Substitutions in an antibody Fv against a Chironomus SCP2 domain-containing protein

The target was an SCP2 domain-containing protein from Chironomus.

Target sequence: MGLISEAEAFPKIQARLDKVDPNNQKVVHVFKLKIQQNGAIVKTMMLDLVKIKFYEGDEEAECTLVLDDALLNDIVFKRTDGMEELKDGRLVVEGNVELLMKLKEALSGPPPS

Starting heavy and light chains, each numbered sequentially: VH: QVQLVQSGAEVKKPGASVKVSCKASGYTFTSHDMHWVRQAPGQGLEWIGKIFPGRGRTHFNQKFEDRATLTVDRSTSTVYMELSSLRSEDTAVYYCAKFGNTKRDYWGQGTTVTVSS VL: DIQMTQSPSSLSASVGDRVTITCRTSGNILIFLAWYQQKPGKAPKLLIYNANRLADAVPSRFSGSGSGTDYTLTISSLQPEDFATYYCQHLYSSPYTFGGGTKVEIK

Backbone model:
């Protein structure tokens, strides 16, 4: 019933957001995460890098990621490569994929201090 | 039902400007890029640029960057594409379109722009 | 800018033939390639997105494959309504360039 990512990945995403410097922000865009269990979407989250907020919602986004709960957790904890998951179809991207590449690049470096 | 309805055909002289409208309905206008694509007679498809109406952000093919302008009117869900300093090679059908790494695309009916002396 | 090289530029085939069209890119676009069908006087219609995913309401005789820089559209058994021009497009990064097109003529 509960999501693994809600207990594990979500706090890590929020912690990274808490360290974002709005004066030196590389990605300033709105993303949506559609989290699946057993092929059905069970939770939709907004990663709003304009307002620097992570919350449950289904608002306007330029880029949407669709993936299983366990996979989101594995990506956030760097147990798998998101690009390989994309090639294999376990991670689906809708919309502006260039923004996803920028986000990946921003997350590959140390968190801003 | 998603619909993209474009303004009517235009005949212009070289050096003039043209402004083509694209009215969107049936989806959340501010959430999706609107693209502009043209096709000269007997030629392939050429991407002109795009606008994200929710933020007004634009990107252009460098070929058109100095002459093309994309704007929006959010109250009417309408995108405008303006092309200035027209030349005979700008004679084409101009499309607005909603597409991008998703299982459905939508295209306007096309607007014929003819540039002749 | 990523260049799209589409081949062949035209082909002629009989109903029932297997038709293969290729698209090569000058840079890695991962999987972010679309295929379109266009009939004379009509707007293009999406066939395939993300290299190998079938668009809504497209017959299953259409399929796509490839990743990186080499992509293929296949029509497994050509039908009379498949007379059209086919375009690839990458959707990886701006500008979102199209291939030059492949005109498919039915014998």
């Amino acid at each position: 019933m509960g999501l693994i990512s809600e207990a594990e990945a979500f706090p890590k995403i929020q912690a990274r957001l808490d360290k974002v410097d709005p004066n030196n922000q590389k990605v300033v865009h709105v993303f949506k995460l559609k989290i699946q269990q057993n092929g059905a979407i069970v939770k939709t989250m907004m990663l709003d890098l304009v307002k620097i907020k992570f919350y449950e919602g289904d608002e306007e986004a330029e880029c949407t990621l669709v993936l299983d709960d366990a996979l989101l957790n594995d990506i956030v904890f760097k147990r798998t490569d998101g690009m390989e998951e994309l090639k294999d179809g376990r991670l689906v991207v809708e919309g502006n994929v260039e923004l996803l590449m920028k986000l990946k690049e921003a997350l590959s470096g140390p968190p801003p201090s | 039902q998603v619909q993209l309805v474009q303004s009517g055909a235009e005949v212009k002289k070289p050096g003039a400007s043209v402004k083509v409208s694209c009215k969107a309905s049936g989806y959340t206008f501010t959430s999706h890029d609107m693209h502009w694509v043209r096709q000269a007679p007997g030629q392939g498809l050429e991407w002109i640029g795009k606008i994200f109406p929710g933020r007004g952000r634009t990107h252009f093919n460098q070929k058109f960057e100095d002459r093309a302008t994309l704007t929006v009117d959010r109250s009417t869900s309408t995108v405008y594409m303006e092309l200035s300093s027209l030349r005979s090679e700008d004679t084409a059908v101009y499309y607005c379109a909603k597409f991008g790494n998703t299982k459905r695309d939508y295209w306007g009916q096309g607007t014929t722009v003819t540039v002749s002396s | 800018d990523i260049q799209m090289t589409q081949s062949p530029s035209s082909l002629s085939a009989s109903v029932g033939d297997r038709v293969t069209i290729t698209c090569r890119t000058s840079g890695n676009i991962l999987i972010f390639l679309a295929w379109y069908q266009q009939k004379p006087g009509k707007a293009p219609k999406l066939l395939i997105y993300n290299a190998n995913r079938l668009a809504d309401a497209v017959p299953s005789r259409f399929s796509g494959s490839g990743s990186g820089t080499d992509y293929t559209l296949t029509i497994s058994s050509l039908q009379p309504e498949d007379f059209a021009t086919y375009y690839c497009q990458h959707l990886y990064s701006s500008p979102y360039t199209f291939g030059g097109g492949t005109k498919v003529e039915i014998k």

All structures and binding outcomes here were predicted by computer, and none was measured.

The first candidate was light Ile31Leu, in CDR-L1, where the isoleucine packed against Leu86 and Lys87 of a target helix. The substitution appeared severely detrimental to predicted binding. The variant could not be placed reliably on the target, so the starting sequence remained the working design. Leucine has the same size and similar hydrophobicity but branches farther from the backbone, which suggested that shape mattered here.

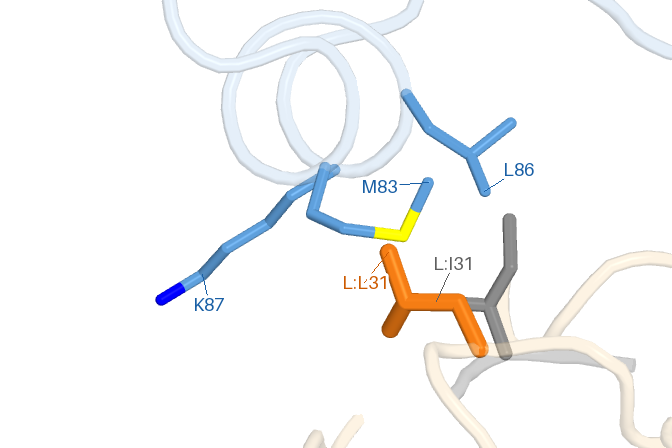
Light Ile31Leu beside target Met83, Leu86 and Lys87, with the old side chain gray, the new one orange and target residues blue. Throughout, dashed lines are the polar contacts of just the one model drawn; the text counts only contacts that most of the models share.

Light Leu30Phe changed the adjacent residue, which rested on target Met101. The variant's modelled engagement with the target intensified, and it became the working design. Phenylalanine kept the Met101 contact, and its broad ring may have suited the flexible, nonpolar methionine better. Farther off, heavy Thr30 and Phe52 gained packing on target Glu60, and heavy Arg55 on target Val30, while hydrogen bonds to target Gly95 and Glu98 were lost, so the benefit may not have been purely local.

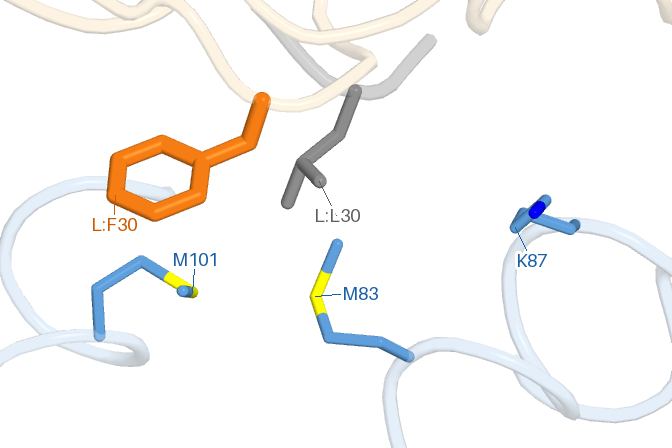
Light Leu30Phe with target Met83, Lys87 and Met101.

Heavy Asp33Leu replaced a CDR-H1 aspartate that only grazed target Gly95. The predicted consequence was greatly weakened binding, and the candidate was dropped. Leucine made no more contact than aspartate had, while heavy Arg55 lost its hold on target Val30 and the Glu60 backbone, and heavy Arg57 stopped packing on target Glu62. The aspartate may have helped arrange those arginines, a job that a nonpolar side chain would do poorly.

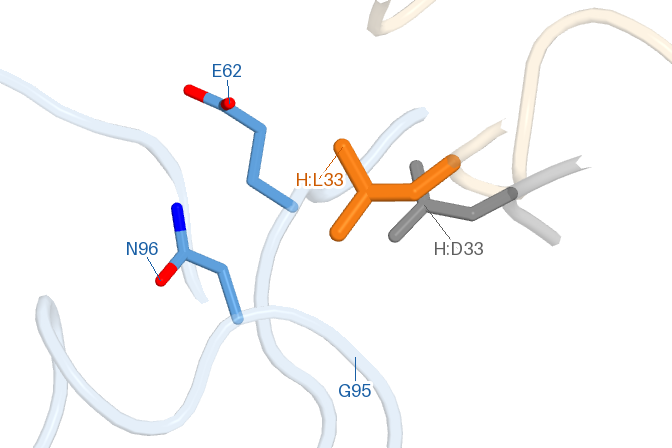
Heavy Asp33Leu with target Glu62, Gly95 and Asn96.

In CDR-L3, light Ser93His enlarged a residue lying against target Glu98. By prediction, it made the Fv neither a tighter nor a looser binder than the working design, and serine stayed. Histidine packed on the same glutamate, so the position seemed to have room for a ring but no particular use for it.

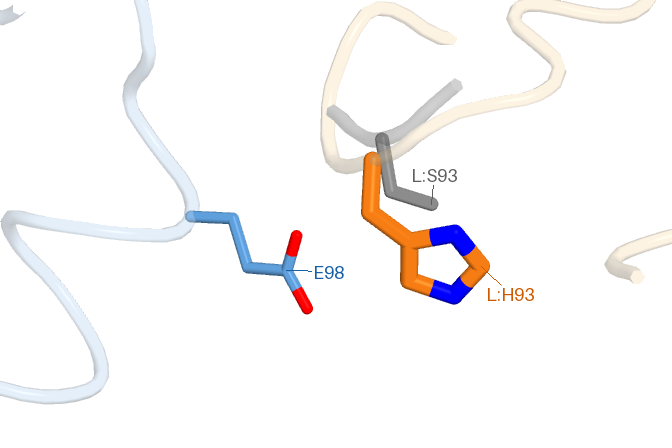
Light Ser93His with target Glu98.

Light Phe32Leu altered the CDR-L1 residue that sat on target Leu86, Val97 and Met101. Set against the working design, its predicted binding was judged far worse. No dependable bound arrangement emerged, and phenylalanine was retained. Those three target side chains formed a hydrophobic patch, which the smaller, branched leucine probably could not cover as a flat ring did.

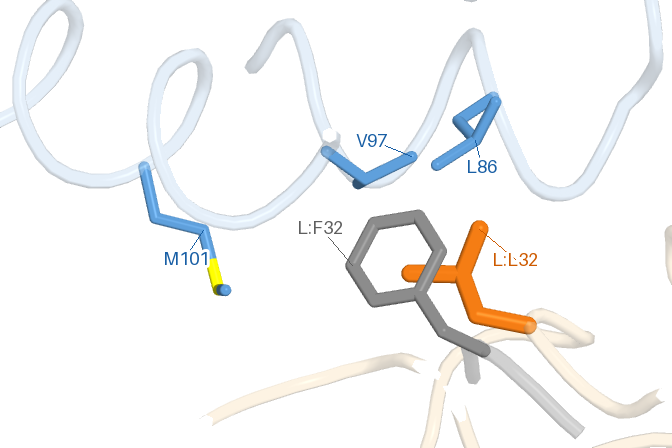
Light Phe32Leu with target Leu86, Val97 and Met101.

Heavy Asn101Ser shortened a CDR-H3 residue that lightly brushed target Val93, Gly95 and Val97. It appeared detrimental to computed binding and was not kept. Serine still skimmed the two valines but no longer reached Gly95, and light Tyr92 lost its packing on target Glu98. Asparagine's length and amide may have fitted this spot, although such faint contacts explained little.

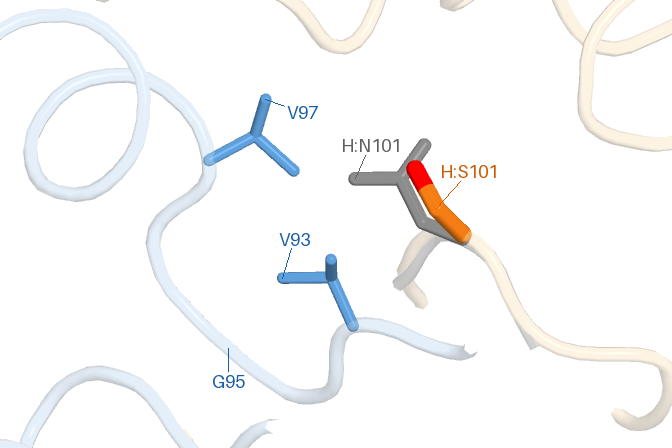
Heavy Asn101Ser with target Val93, Gly95 and Val97.

Light Phe32Asp put a carboxylate in place of the ring covering target Leu86, Val97 and Met101. The variant's predicted engagement faded sharply, and it was discarded. Its position on the target was uncertain. Besides giving up the ring's packing, it would presumably have had to strip water from a charged group to lie on that nonpolar surface.

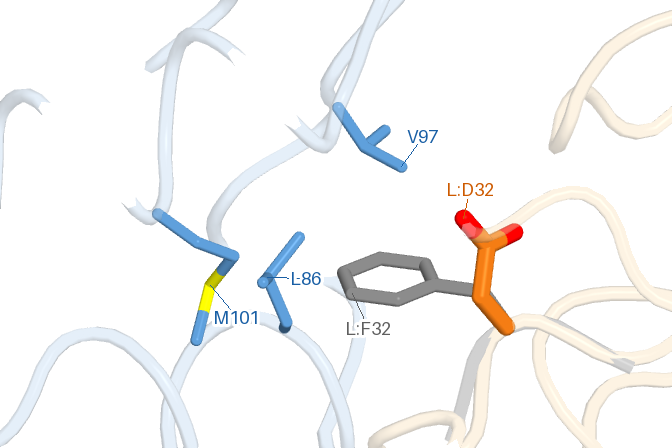
Light Phe32Asp, laid onto the working design's pose, with target Leu86, Val97 and Met101.

In CDR-H2, heavy Arg57Trp replaced an arginine that packed on target Glu62 and formed a salt bridge with it. The consequence in the model was preserved binding, and the working design stood. Tryptophan still lay against Glu62 but could not pair with its charge. Heavy Thr30 also let go of target Glu60, and heavy Phe52 of target Ala61. The salt bridge was apparently dispensable, as exposed ion pairs competing with water often are.

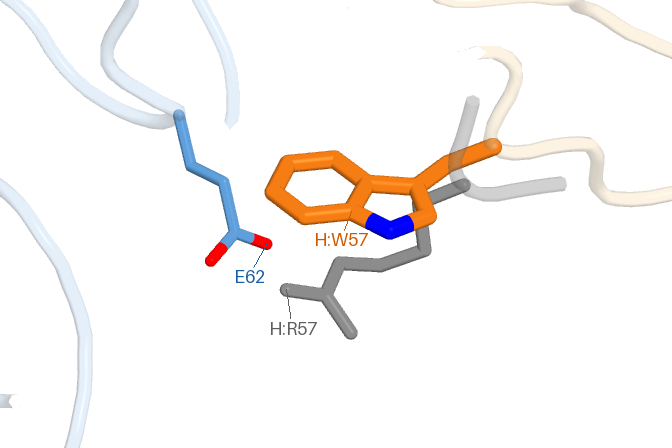
Heavy Arg57Trp with target Glu62.

Light Phe32Ala cut the side chain on target Leu86, Val97 and Met101 down to a methyl group. This was predicted to make the Fv a far looser binder, and it was set aside. Again no convincing complex was found. Alanine added neither charge nor bulk, so the loss of the ring's packing seemed the simplest explanation.

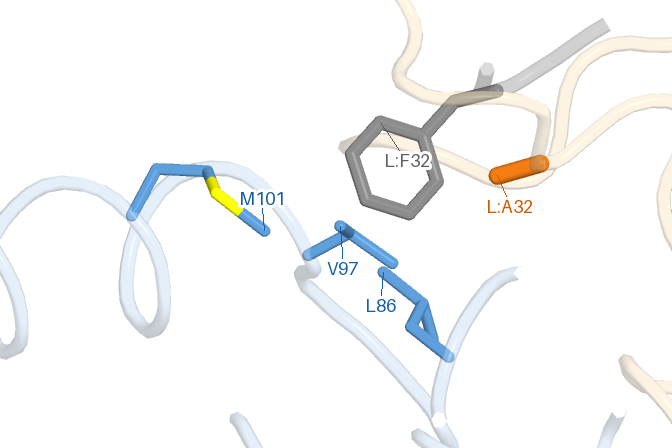
Light Phe32Ala with target Leu86, Val97 and Met101.

Heavy Phe52Trp enlarged the CDR-H2 ring that lay along the target loop of Glu60, Ala61 and Glu62. Its modelled binding was judged worse than the working design's, so it was not adopted. The Fv shifted, and tryptophan touched only Glu62. Heavy Arg55 lost target Val30 and the Glu60 backbone, and light Ile31 lost target Met83. The double ring may have been too bulky to settle beside this loop without disturbing both chains.

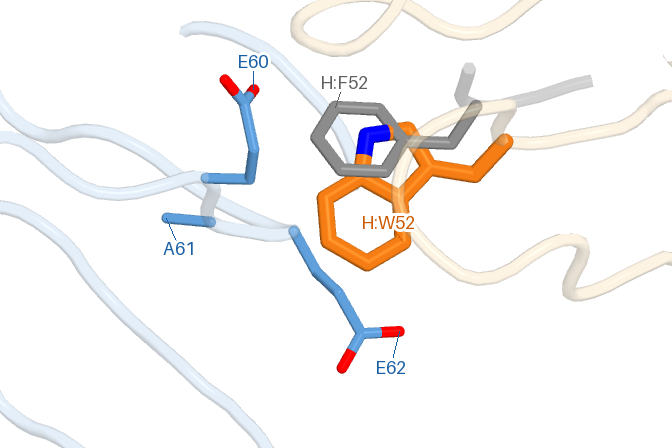
Heavy Phe52Trp with target Glu60, Ala61 and Glu62.

Light Tyr92Trp changed a CDR-L3 tyrosine that leaned on target Glu98 and Met101. It appeared detrimental to predicted binding, and tyrosine stayed. Tryptophan packed on target Met83, Val97 and Met101, while Glu98 gained a salt bridge from heavy Lys50 and hydrogen bonds from light Ser94 and Tyr96. However, heavy Thr30 and Phe52 lost packing on the target's Glu60 loop. Those losses may have outweighed the gains, but the contacts alone did not settle it.

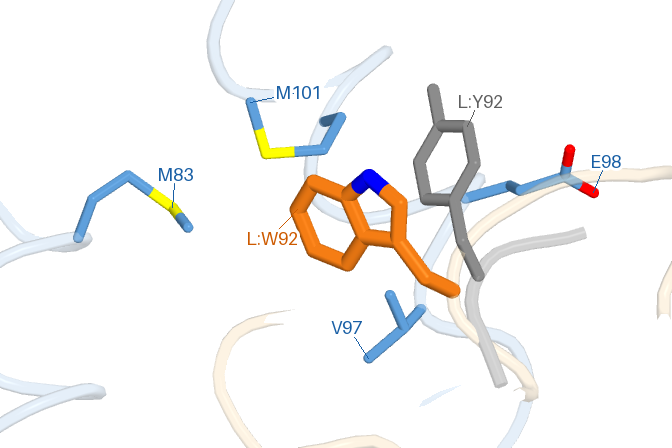
Light Tyr92Trp with target Met83, Val97, Glu98 and Met101.

Light Phe32Met exchanged the ring on target Leu86, Val97 and Met101 for a long, flexible hydrophobic chain. The variant's engagement was computed to fade drastically, and it was not carried forward. It too lacked a trustworthy placement. Together with leucine, aspartate and alanine, methionine suggested that the patch needed a broad, rigid aromatic face and that hydrophobicity alone was insufficient.

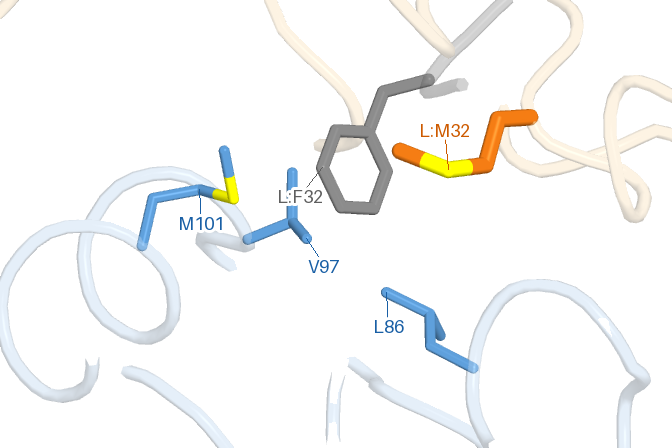
Light Phe32Met with target Leu86, Val97 and Met101.

In CDR-L2, light Asn52Trp replaced a residue in only marginal contact with target Lys87. The expected consequence was preserved binding, which left the working design unchanged. Tryptophan settled on target Gly89 and the Fv moved. Heavy Gly100 and Asn101 gained hydrogen bonds to target Gly95, and light Ser94 to target Glu98, but heavy Phe52 came away from target Glu60 and Ala61, and heavy Arg55 from target Val30. The trade seemed roughly even.

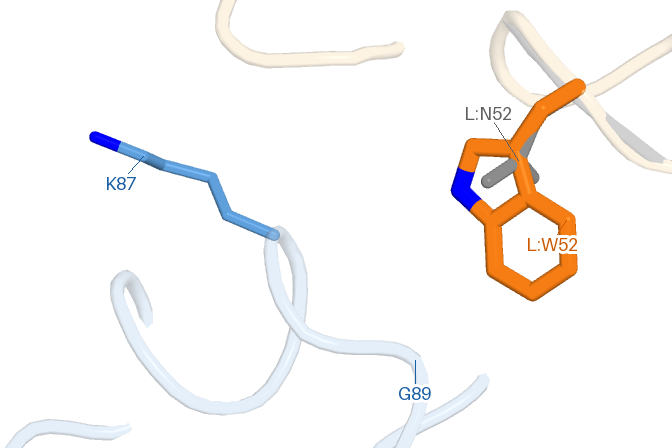
Light Asn52Trp with target Lys87 and Gly89, the working design laid onto the new pose.

Heavy Thr102Gly removed a CDR-H3 side chain that packed on Glu94 in a target strand. The model rated the Fv a looser binder for it, and threonine was kept. Glycine made no consistent contact with the target. The missing packing probably accounted for the decline, and glycine's backbone freedom may also have loosened the loop.

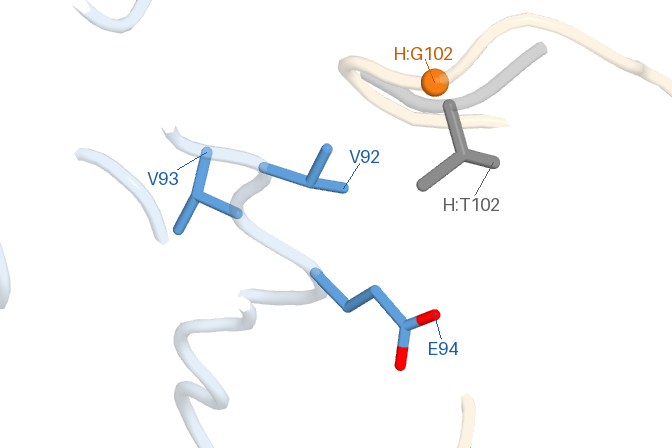
Heavy Thr102Gly with target Val92, Val93 and Glu94.

Heavy Phe52His put a smaller, polar ring where phenylalanine lay along target Glu60, Ala61 and Glu62. Its predicted binding was judged better, and it became the working design, carrying light Leu30Phe with it. The Fv shifted and histidine packed only on Glu62. Heavy His32 gained a hydrogen bond to target Glu60, heavy Lys50 a salt bridge with target Glu98, and heavy Gly100 a backbone hydrogen bond with target Gly95. Heavy Thr30 lost Glu60, and heavy Arg55 lost target Val30. Since tryptophan had also kept only Glu62, the difference probably lay in a compact, polar ring suiting the acidic loop and permitting a better overall fit.

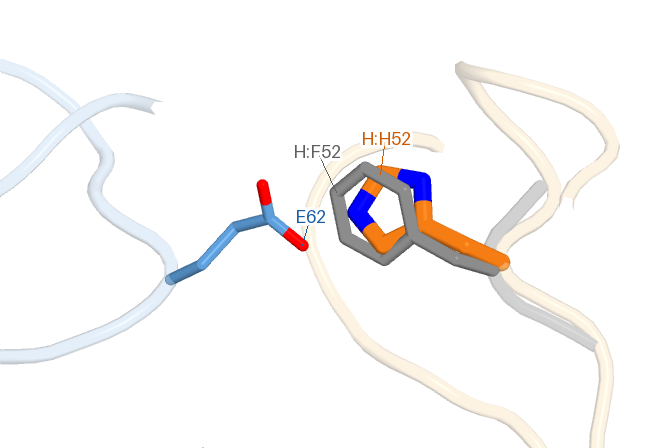
Heavy Phe52His with target Glu62, the previous working design laid onto the new pose.

Heavy Asn101Arg replaced an asparagine that by now packed on target Glu94 and Gly95 and hydrogen-bonded to the Gly95 backbone. It appeared strongly detrimental to modelled binding and was rejected. No reliable complex was obtained. Although target glutamates lay nearby, arginine was probably too long for so close an approach to the backbone. With serine seemingly too short, the site appeared to prefer a mid-sized polar group.

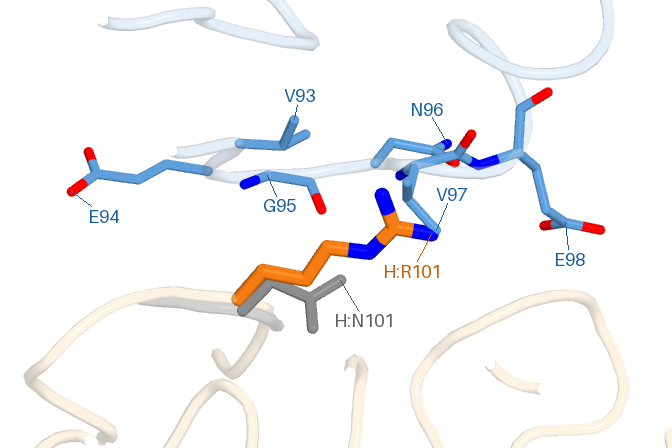
Heavy Asn101Arg, laid onto the working design's pose, with target Val93, Glu94, Gly95, Asn96, Val97 and Glu98.

Light Tyr96Met changed a CDR-L3 tyrosine that both packed on target Glu98 and hydrogen-bonded to it. The variant's predicted engagement faded, and the working design was retained. Methionine kept the packing but had no hydroxyl to offer the carboxylate, and light Ser93 also lost contact with Glu98. The glutamate seemed to need a hydrogen-bond donor here.

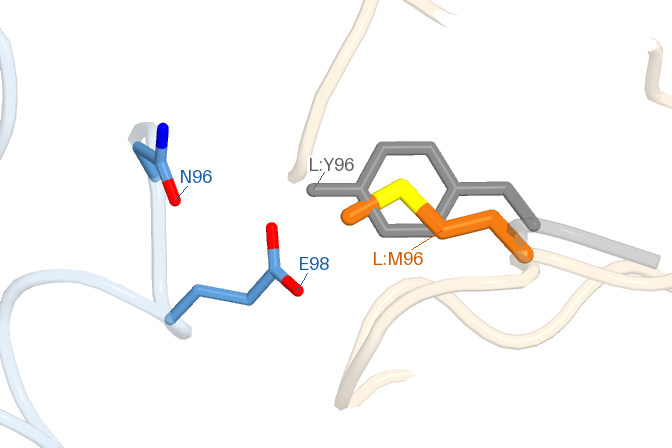
Light Tyr96Met with target Asn96 and Glu98.

Heavy Arg57Asp reversed the charge of a residue that now packed on target His29 and still formed a salt bridge with target Glu62. The predicted consequence was strengthened binding, and the substitution was kept. Aspartate had no lasting contact with the target, while heavy Arg55 took over the packing on His29. As with tryptophan, the salt bridge proved expendable in the model. A short acidic neighbour may have given Arg55 room and helped orient it, though the contacts did not establish this.

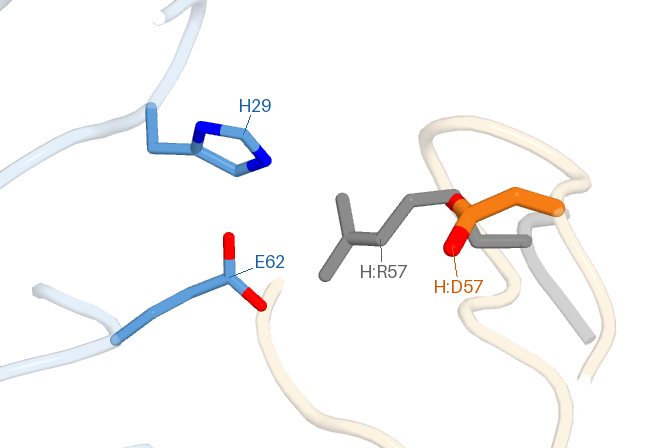
Heavy Arg57Asp with target His29 and Glu62.

The best design overall combined light Leu30Phe with heavy Phe52His/Arg57Asp. It was predicted to bind far better than the starting Fv, and its interface was modelled with confidence.

Final sequences: VH: QVQLVQSGAEVKKPGASVKVSCKASGYTFTSHDMHWVRQAPGQGLEWIGKIHPGRGDTHFNQKFEDRATLTVDRSTSTVYMELSSLRSEDTAVYYCAKFGNTKRDYWGQGTTVTVSS VL: DIQMTQSPSSLSASVGDRVTITCRTSGNIFIFLAWYQQKPGKAPKLLIYNANRLADAVPSRFSGSGSGTDYTLTISSLQPEDFATYYCQHLYSSPYTFGGGTKVEIK

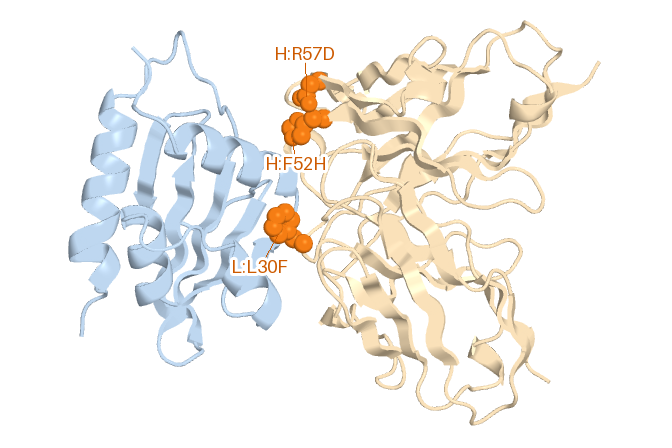
The whole final complex, with the target pale blue, the Fv pale orange and side chains that differ from the start as orange spheres.

On the target's hydrophobic helical surface, the predictions favored closely fitted nonpolar side chains from the light chain. Light Phe32, finally resting on target Leu86, Val93 and Val97, tolerated none of its nonaromatic replacements. Light Ile31, against target Lys87, could not give way even to leucine. Phenylalanine was preferred at light 30, where it ended up on target Met83, and tyrosine over tryptophan at light 92, on target Val97 and Met101.

The target's acidic and backbone groups called for well-placed polar partners. Target Glu98 was held by heavy Lys50, the light Tyr96 hydroxyl and the light Ser94 backbone. Target Glu94 and Gly95 suited heavy Thr102 and Asn101, and target Glu60 took hydrogen bonds from heavy Thr28 and His32. Target Glu62 was best served by a hydrogen bond from heavy His52 and a salt bridge from heavy Arg55, with aspartate at heavy 57. Heavy Asp33, hydrogen-bonded to target Asn96 in the final model, was worth keeping despite lying near the like charge of Glu62.

The predictions argued against tryptophan at heavy 52, leucine at heavy 33, methionine at light 96, serine or arginine at heavy 101, and glycine at heavy 102. Larger rings at light 52 and 93 brought no benefit. Above all, they favored keeping the light chain's hydrophobic fit intact and judging each new contact or charge by its effect on the whole interface.